The target was a CENP-V/GFA domain-containing protein.

Target sequence: MTGKMTGHCLCGAVTLTALSHAGAVSACHCSMCRRWSGAAMWVLEVPVDSVEVAGPVERYRSSSFAERAWCGACGTQLWIKNDDGPYEFMPGLFDEARALPLSHELYVDQAFTSVTLAGGHRRVTRAEYEASERAVPDQS

Starting antibody Fv, numbered sequentially along each chain: VH: QVQLQESGPGLVKPSETLSLTCTVSGFSVTEYPWHWVRQAPGKGLEWLGVIDPKGEVKYNTPFTSRLTISVDTSKNQFSLKLSSVTAADTAVYYCARLSRFKGSHWGQGTLVTVSS VL: EIVLTQSPDFQSVTPKEKVTITCRASQSVLNDLHWYQQKPDQSPKLLIKHASILLSGIPSRFSGSGSGTDFTLTINSLEAEDAATYYCQQYLSYLVTFGQGTKLEIK

This is the structural model for those sequences.
Amino acid sequence: MTGKMTGHCLCGAVTLTALSHAGAVSACHCSMCRRWSGAAMWVLEVPVDSVEVAGPVERYRSSSFAERAWCGACGTQLWIKNDDGPYEFMPGLFDEARALPLSHELYVDQAFTSVTLAGGHRRVTRAEYEASERAVPDQS
Amino acid sequence: QVQLQESGPGLVKPSETLSLTCTVSGFSVTEYPWHWVRQAPGKGLEWLGVIDPKGEVKYNTPFTSRLTISVDTSKNQFSLKLSSVTAADTAVYYCARLSRFKGSHWGQGTLVTVSS
Amino acid sequence: EIVLTQSPDFQSVTPKEKVTITCRASQSVLNDLHWYQQKPDQSPKLLIKHASILLSGIPSRFSGSGSGTDFTLTINSLEAEDAATYYCQQYLSYLVTFGQGTKLEIK
């Protein structure tokens, strides 16, 4: 179990508390994540019962099973939330997340060709991921 | 909110075909790979096979000649058929979604007894 | 095929003691090693994914460690409700395998 973290959006209008969290970050290179985030989307998982959020949050249902959220005042991206899963926060919202290790990368065959992340973590292709998980729609 | 529920006969005679259905609620059966796992009384978990969103199957090696997994998209169900059963096939049968990254969801399990 | 071997097969334990269960893979599974708890007459419940990440709602007395071929599940201060059978599981490729299980009973 990992300790409490607090975070905020760029302008400070949205504040967040994670009472516990996964203790690691991951990165997704899929087309939807690249389109939304402008690069690989980094994720910190936080259990639904460990989340406190205040402020102007805007939401968009990006698929039949998930929503994406951002600050209504400044546009800072906050999370992706699958209906049946934990919150997946942008780790940059929390200063302490900078020290967390990278546990895995997803959709590495769709990464920008200029990007290579350091470490011995698992690197998962689209085909490997979608063999056990819900497919991400193409964003052509 | 994914919910899985096994159904089918609890008693099957030797040499016949064991047939079970898993009803999926909360998500489309075509969106995920779906698994069957069984557990003989007093024994460990034994993976049987998987059907993926493209309808392709992979079976655990001992079962390749007897096992069929299929999907019925109109009923949001997937199914297991195990032919030529013996007493060794007596087990609790589970349907499951086994995610590598997000977690897992299991049905309650259904006991199937192979007996005359 | 990747074979997972757990140790011990059975352990009788006293409440509040530290319990350690090991899982050894026949070849590297990187960190794709997961731990399940199964109580009598219940479905397996995922406790830990990716060797060390606790699932939501799992008590902090549970922890996991290891990578490659050698993995450990630890219960820091055993409670009576932890009496169950524990399985390790890998899903590195399309084939899933489970360890043979470790049964914990309360003395």

All structures and binding outcomes here were computed, not measured.

Round 1 tried H:p.Tyr32Asp/H:p.Phe101Val (H: and L: mark the antibody's heavy and light chains; unprefixed residues are the target's). H:Tyr32 in CDR-H1 had rested against Arg134, while H:Phe101 in CDR-H3 sat among His104, Leu106, Val124, Tyr129 and Glu133. Given these replacements, the model expected greatly diminished binding relative to the start. No reliable pose emerged. Losing aromatic bulk plausibly hurt, though neither replacement could be blamed alone.

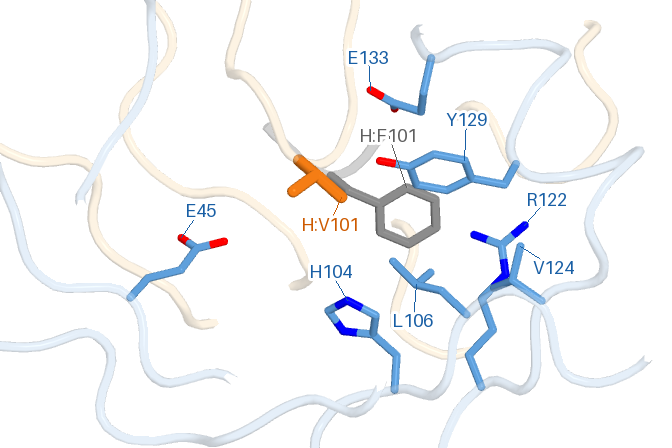
H:p.Phe101Val overlaid on the earlier pose near His104, Leu106 and Tyr129, with the old side chain gray, the new orange and target residues blue. Each close-up shows one of several predicted models, with close polar atoms joined by dashes; the text goes by what most predictions agree on, which may be fewer bonds.

Round 2 brought H:p.Phe101Met/H:p.Lys102Phe, changing the same phenylalanine and its neighbour, which had formed a salt bridge with Glu88. This pair worsened predicted binding severely. The antibody could not be placed with confidence, so the lost ring and lost charge were both only suspects.

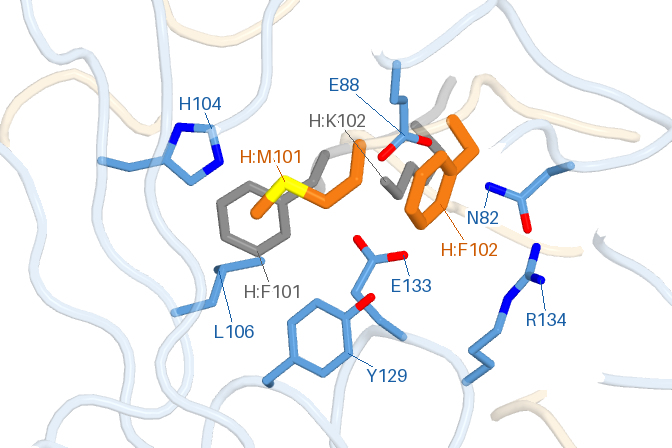
H:p.Phe101Met/H:p.Lys102Phe, shown with Glu88, His104, Leu106 and Tyr129.

Round 3 assessed L:p.Ser56Gly, at a CDR-L2 serine lying against Pro47. The variant was predicted to bind about as strongly as the start and was not kept. Glycine only grazed Pro47, and L:Asn31 lost its hydrogen bond to the Ser103 backbone, suggesting that neither contact mattered much.

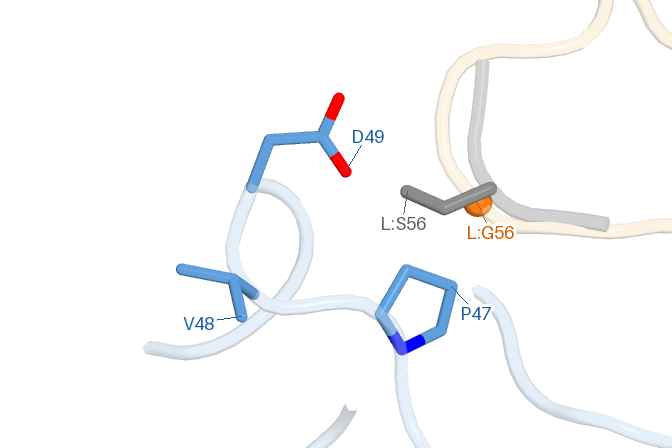
L:p.Ser56Gly, shown with Pro47, Val48 and Asp49.

In round 4, H:p.Arg97Lys replaced a CDR-H3 arginine that had been salt-bridged to Asp84. Modelled engagement of the target waned, and no dependable pose was found. Positive charge alone apparently did not suffice, perhaps because lysine lacks arginine's reach and its flat, hydrogen-bonding guanidinium group.

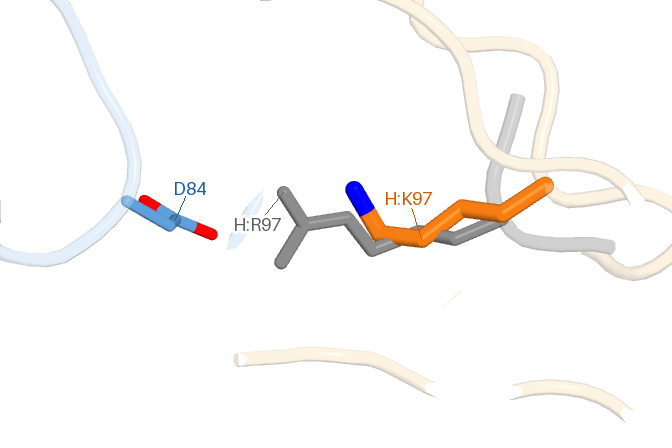
H:p.Arg97Lys, shown with Asp84.

Round 5 tried H:p.Ser99Arg in CDR-H3, where serine had hydrogen-bonded to Glu133. Against the start, it likely won on predicted binding, and it became the best design so far. Arginine lay along Glu133 and formed salt bridges with both it and Asp84, while the H:Arg100 backbone gained a hydrogen bond to Ser132. A long cation probably suited the space between these acids.

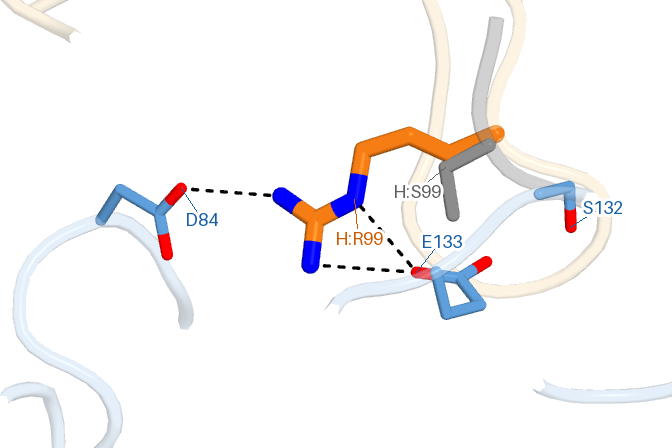
H:p.Ser99Arg, shown with Asp84, Ser132 and Glu133.

Round 6 added L:p.Leu55Lys, at a CDR-L2 leucine with no lasting target contact. Given this replacement, the model expected diminished binding, and it was dropped. There was no trustworthy pose, and the contacts did not explain the loss.

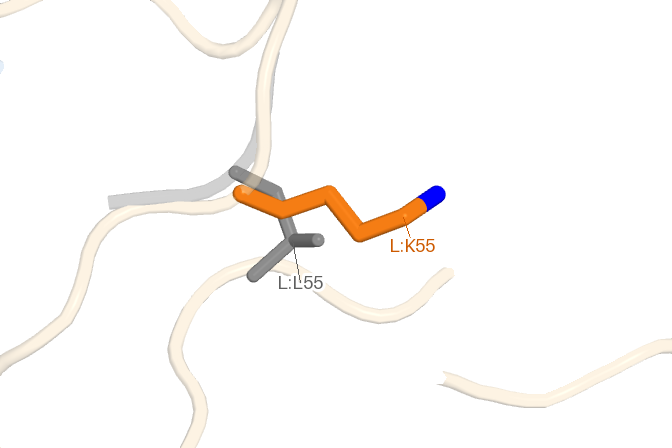
L:p.Leu55Lys, with no target residue near enough to draw.

Round 7 combined H:p.Tyr32Asn/H:p.Arg99Lys. The tyrosine had touched Glu133 and Arg134, hydrogen-bonding to the latter, and the arginine had bridged Asp84 and Glu133. The pair made predicted binding far worse than in the best design so far. No convincing pose remained; the smaller side chains may have failed to span these contacts, but their effects were not separated.

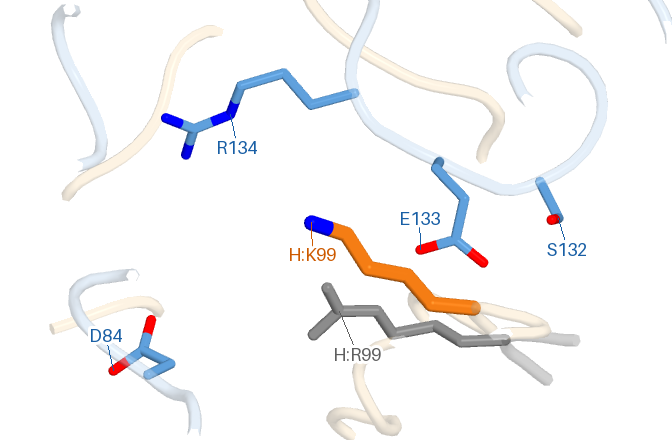
H:p.Arg99Lys, shown with Asp84, Glu133 and Arg134.

Round 8 assessed L:p.Asn31Gln/L:p.Leu54Met. The CDR-L1 asparagine had merely brushed Ser103 and Arg122, and the CDR-L2 leucine had leaned on Met1. The variant was computed to bind about as strongly as the best design so far, which stayed in place. Glutamine remained just as marginal and methionine made no steady contact, so both positions looked peripheral.

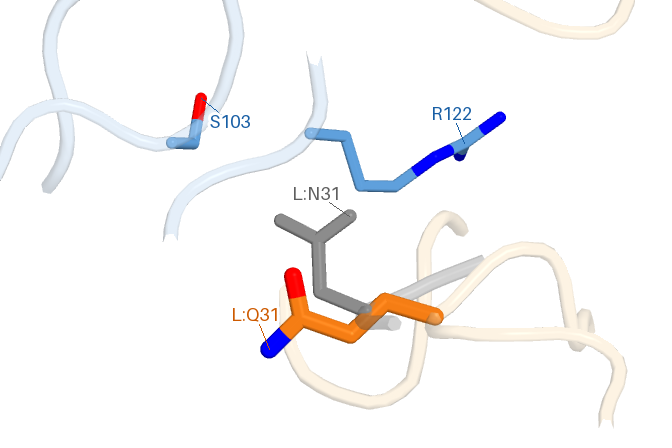
L:p.Asn31Gln, shown with Ser103 and Arg122.

In round 9, H:p.Lys102Tyr/L:p.Leu30Val changed the lysine paired with Glu88 and a CDR-L1 leucine touching Arg122. Predicted engagement intensified, and both replacements were carried forward. H:Tyr102 hydrogen-bonded to Glu88 and lay against it, Tyr129 and Glu133. L:Val30 touched His121 as well as Arg122, while L:Leu54 left Met1. Tyrosine may have helped by adding surface while still giving Glu88 a polar partner, though valine's share was unknown.

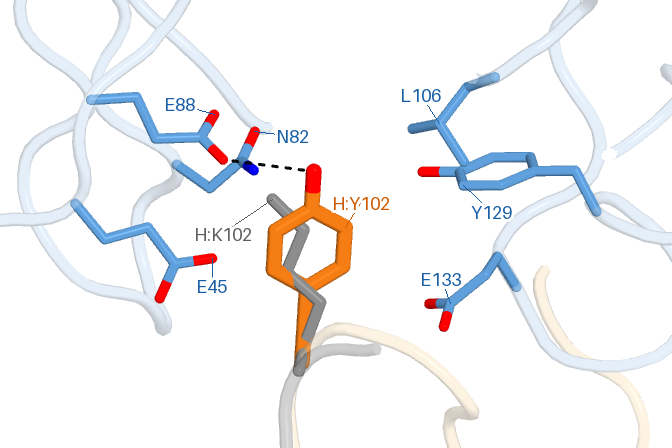
H:p.Lys102Tyr, shown with Glu88, Tyr129 and Glu133.

Round 10 tried H:p.Arg97Pro/L:p.Leu92Tyr. The arginine had paired with Asp84, and the CDR-L3 leucine had held Arg122 through packing and a backbone hydrogen bond. Against the best design so far, the pair likely lost on predicted binding, and heavily. No pose was credible. Proline could not keep the salt bridge and may have distorted CDR-H3, but this round did not isolate it.

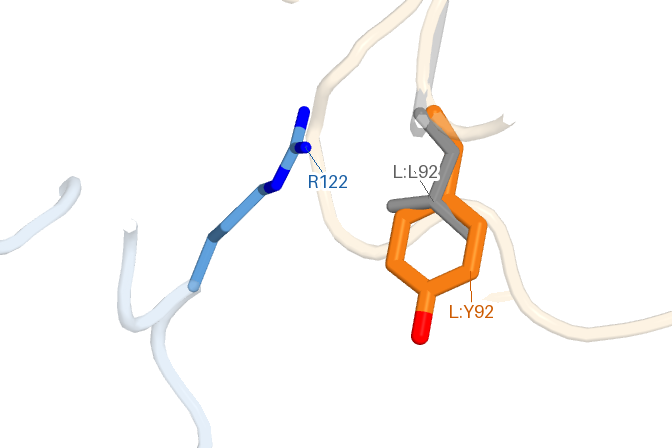
L:p.Leu92Tyr overlaid on the earlier pose beside Arg122.

Round 11 brought H:p.Phe27Arg/H:p.Phe101Tyr. H:Phe27 in CDR-H1 had touched Asp84 and Arg134, and H:Phe101 still occupied the patch around Leu106. Given this pair, the model expected essentially unaltered binding, and neither was kept. H:Arg27 formed salt bridges with Asp83 and Asp84, and H:Tyr101 retained the old contacts except Val124. Smaller gains elsewhere came with losses, including the H:Tyr32 hydrogen bond to Arg134. The patch seemed to tolerate another aromatic ring.

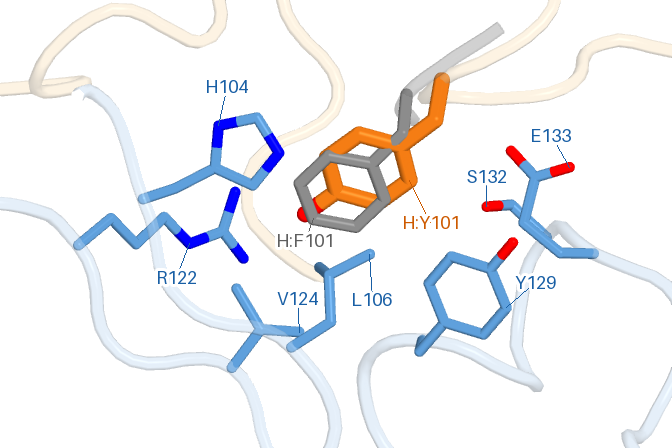
H:p.Phe101Tyr, shown with His104, Leu106, Val124 and Tyr129.

Round 12 combined H:p.Arg100Leu/L:p.Tyr91His. The arginine had hydrogen-bonded to the Glu128 backbone and touched Ser132, but sat near the like-charged Arg122. The CDR-L3 tyrosine had touched Ser132 and hydrogen-bonded to the Ala131 backbone. The pair tended to leave predicted binding alone and was set aside. H:Leu100 kept the backbone hydrogen bonds to Ser132 and Glu133, while L:His91 only skimmed Arg122 and Ser132. Relief of repulsion may have been offset by lost contacts.

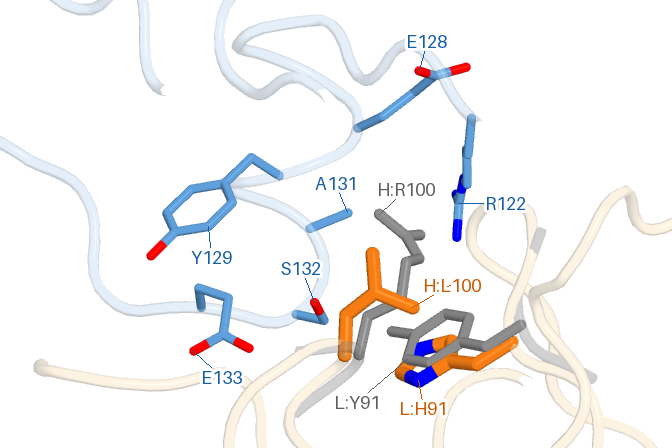
H:p.Arg100Leu/L:p.Tyr91His, shown with Arg122, Glu128, Ala131 and Ser132.

Round 13 assessed H:p.Tyr32Glu/L:p.Ser56Tyr, where tyrosine had contacted Glu133 and Arg134, and serine had met Pro47. The variant was predicted to bind less strongly than the best design so far. L:Tyr56 added a hydrogen bond to Asp49, but H:Glu32 touched Arg134 without forming a salt bridge. H:Glu31 lost its own bridge to Arg134, and H:Arg100 lost contacts with Ser132. The original ring may have helped organize this region.

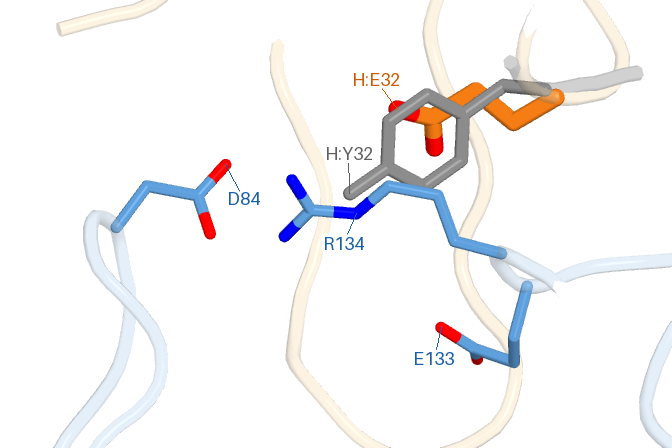
H:p.Tyr32Glu, shown with Asp84, Glu133 and Arg134.

In round 14, H:p.Glu31Gln/H:p.Arg97Tyr replaced the salt-bridge partners of Arg134 and Asp84, respectively. Modelled engagement waned sharply, and the pair was discarded. Glutamine made only glancing contact with Ser64, Phe65 and Arg134, and tyrosine hydrogen-bonded to Asp84. Neutral groups were probably poor substitutes at one or both sites.

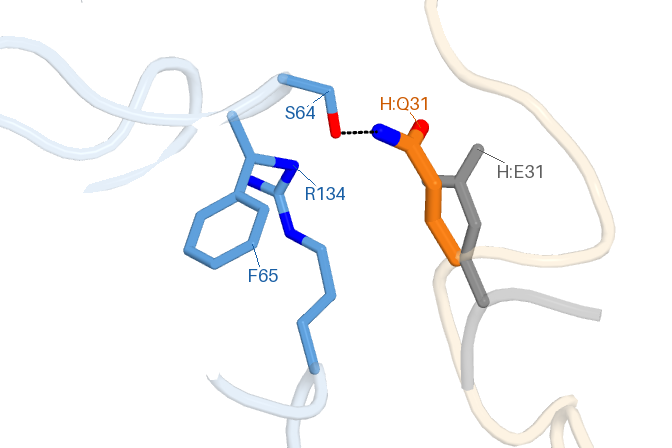
H:p.Glu31Gln, shown with Ser64, Phe65 and Arg134.

Round 15 tried H:p.Arg100Leu/L:p.Leu92Tyr. The arginine had contacted Glu128, Ser132 and Glu133 close to Arg122, against which the leucine rested. Against the best design so far, the pair likely won on predicted binding by a wide margin, and it was kept. H:Leu100 nestled against Arg122, Ser132 and Glu133 with its backbone hydrogen bonds intact, and L:Tyr92 preserved the hold on Arg122. The L:Tyr91 backbone gained a hydrogen bond to Arg122 and H:Asp52 reached Ala131, though some packing around Glu133 and Arg134 was lost. Surrounding Arg122 with uncharged surface probably helped. Each replacement had appeared earlier with a different partner and no gain, so neither earned sole credit.

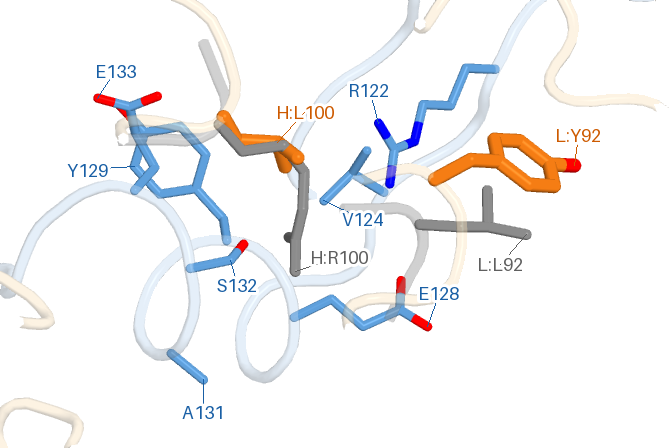
H:p.Arg100Leu/L:p.Leu92Tyr, shown with Arg122, Glu128, Ser132 and Glu133.

The overall best design carried H:p.Ser99Arg/H:p.Arg100Leu/H:p.Lys102Tyr/L:p.Leu30Val/L:p.Leu92Tyr. It had a confidently modelled interface and was predicted to bind far better than the start.

Final sequence: VH: QVQLQESGPGLVKPSETLSLTCTVSGFSVTEYPWHWVRQAPGKGLEWLGVIDPKGEVKYNTPFTSRLTISVDTSKNQFSLKLSSVTAADTAVYYCARLRLFYGSHWGQGTLVTVSS VL: EIVLTQSPDFQSVTPKEKVTITCRASQSVVNDLHWYQQKPDQSPKLLIKHASILLSGIPSRFSGSGSGTDFTLTINSLEAEDAATYYCQQYYSYLVTFGQGTKLEIK

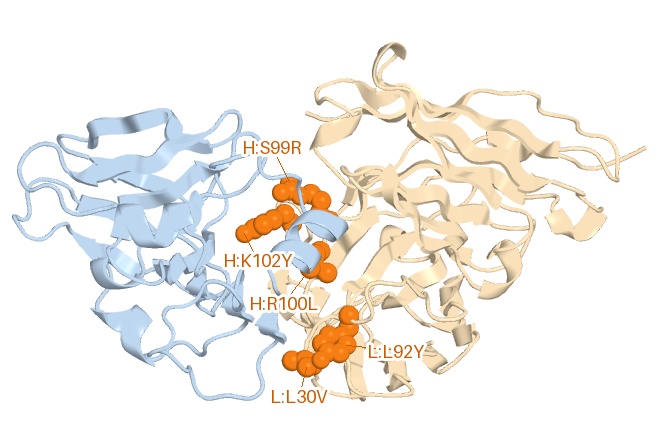
The whole final complex, with the target pale blue, the antibody pale orange and side chains differing from the start as orange spheres.

The predictions favored an interface built around CDR-H3. Arginine suited H:97, facing Asp84, and H:99, bridging Asp84 and Glu133. An aromatic ring at H:101 suited the His104, Leu106 and Tyr129 patch. On evidence from paired replacements, leucine suited H:100 beside Arg122, and tyrosine suited H:102 beside Glu88. On the flanks, H:Glu31 and H:Tyr32 held Arg134, while L:Asp32, L:Tyr91, L:Tyr92 and L:Tyr94 engaged Arg122, giving each target arginine both acidic and aromatic partners.

The predictions disfavored every variant that replaced H:Arg97, even with lysine, or removed the ring at H:32 or H:101, although those rings were never changed alone. Lysine at L:55 was also disfavored, and a positive charge beside Arg122 looked best avoided. The replacements tried at L:31, L:54 and L:56 offered no evident gain.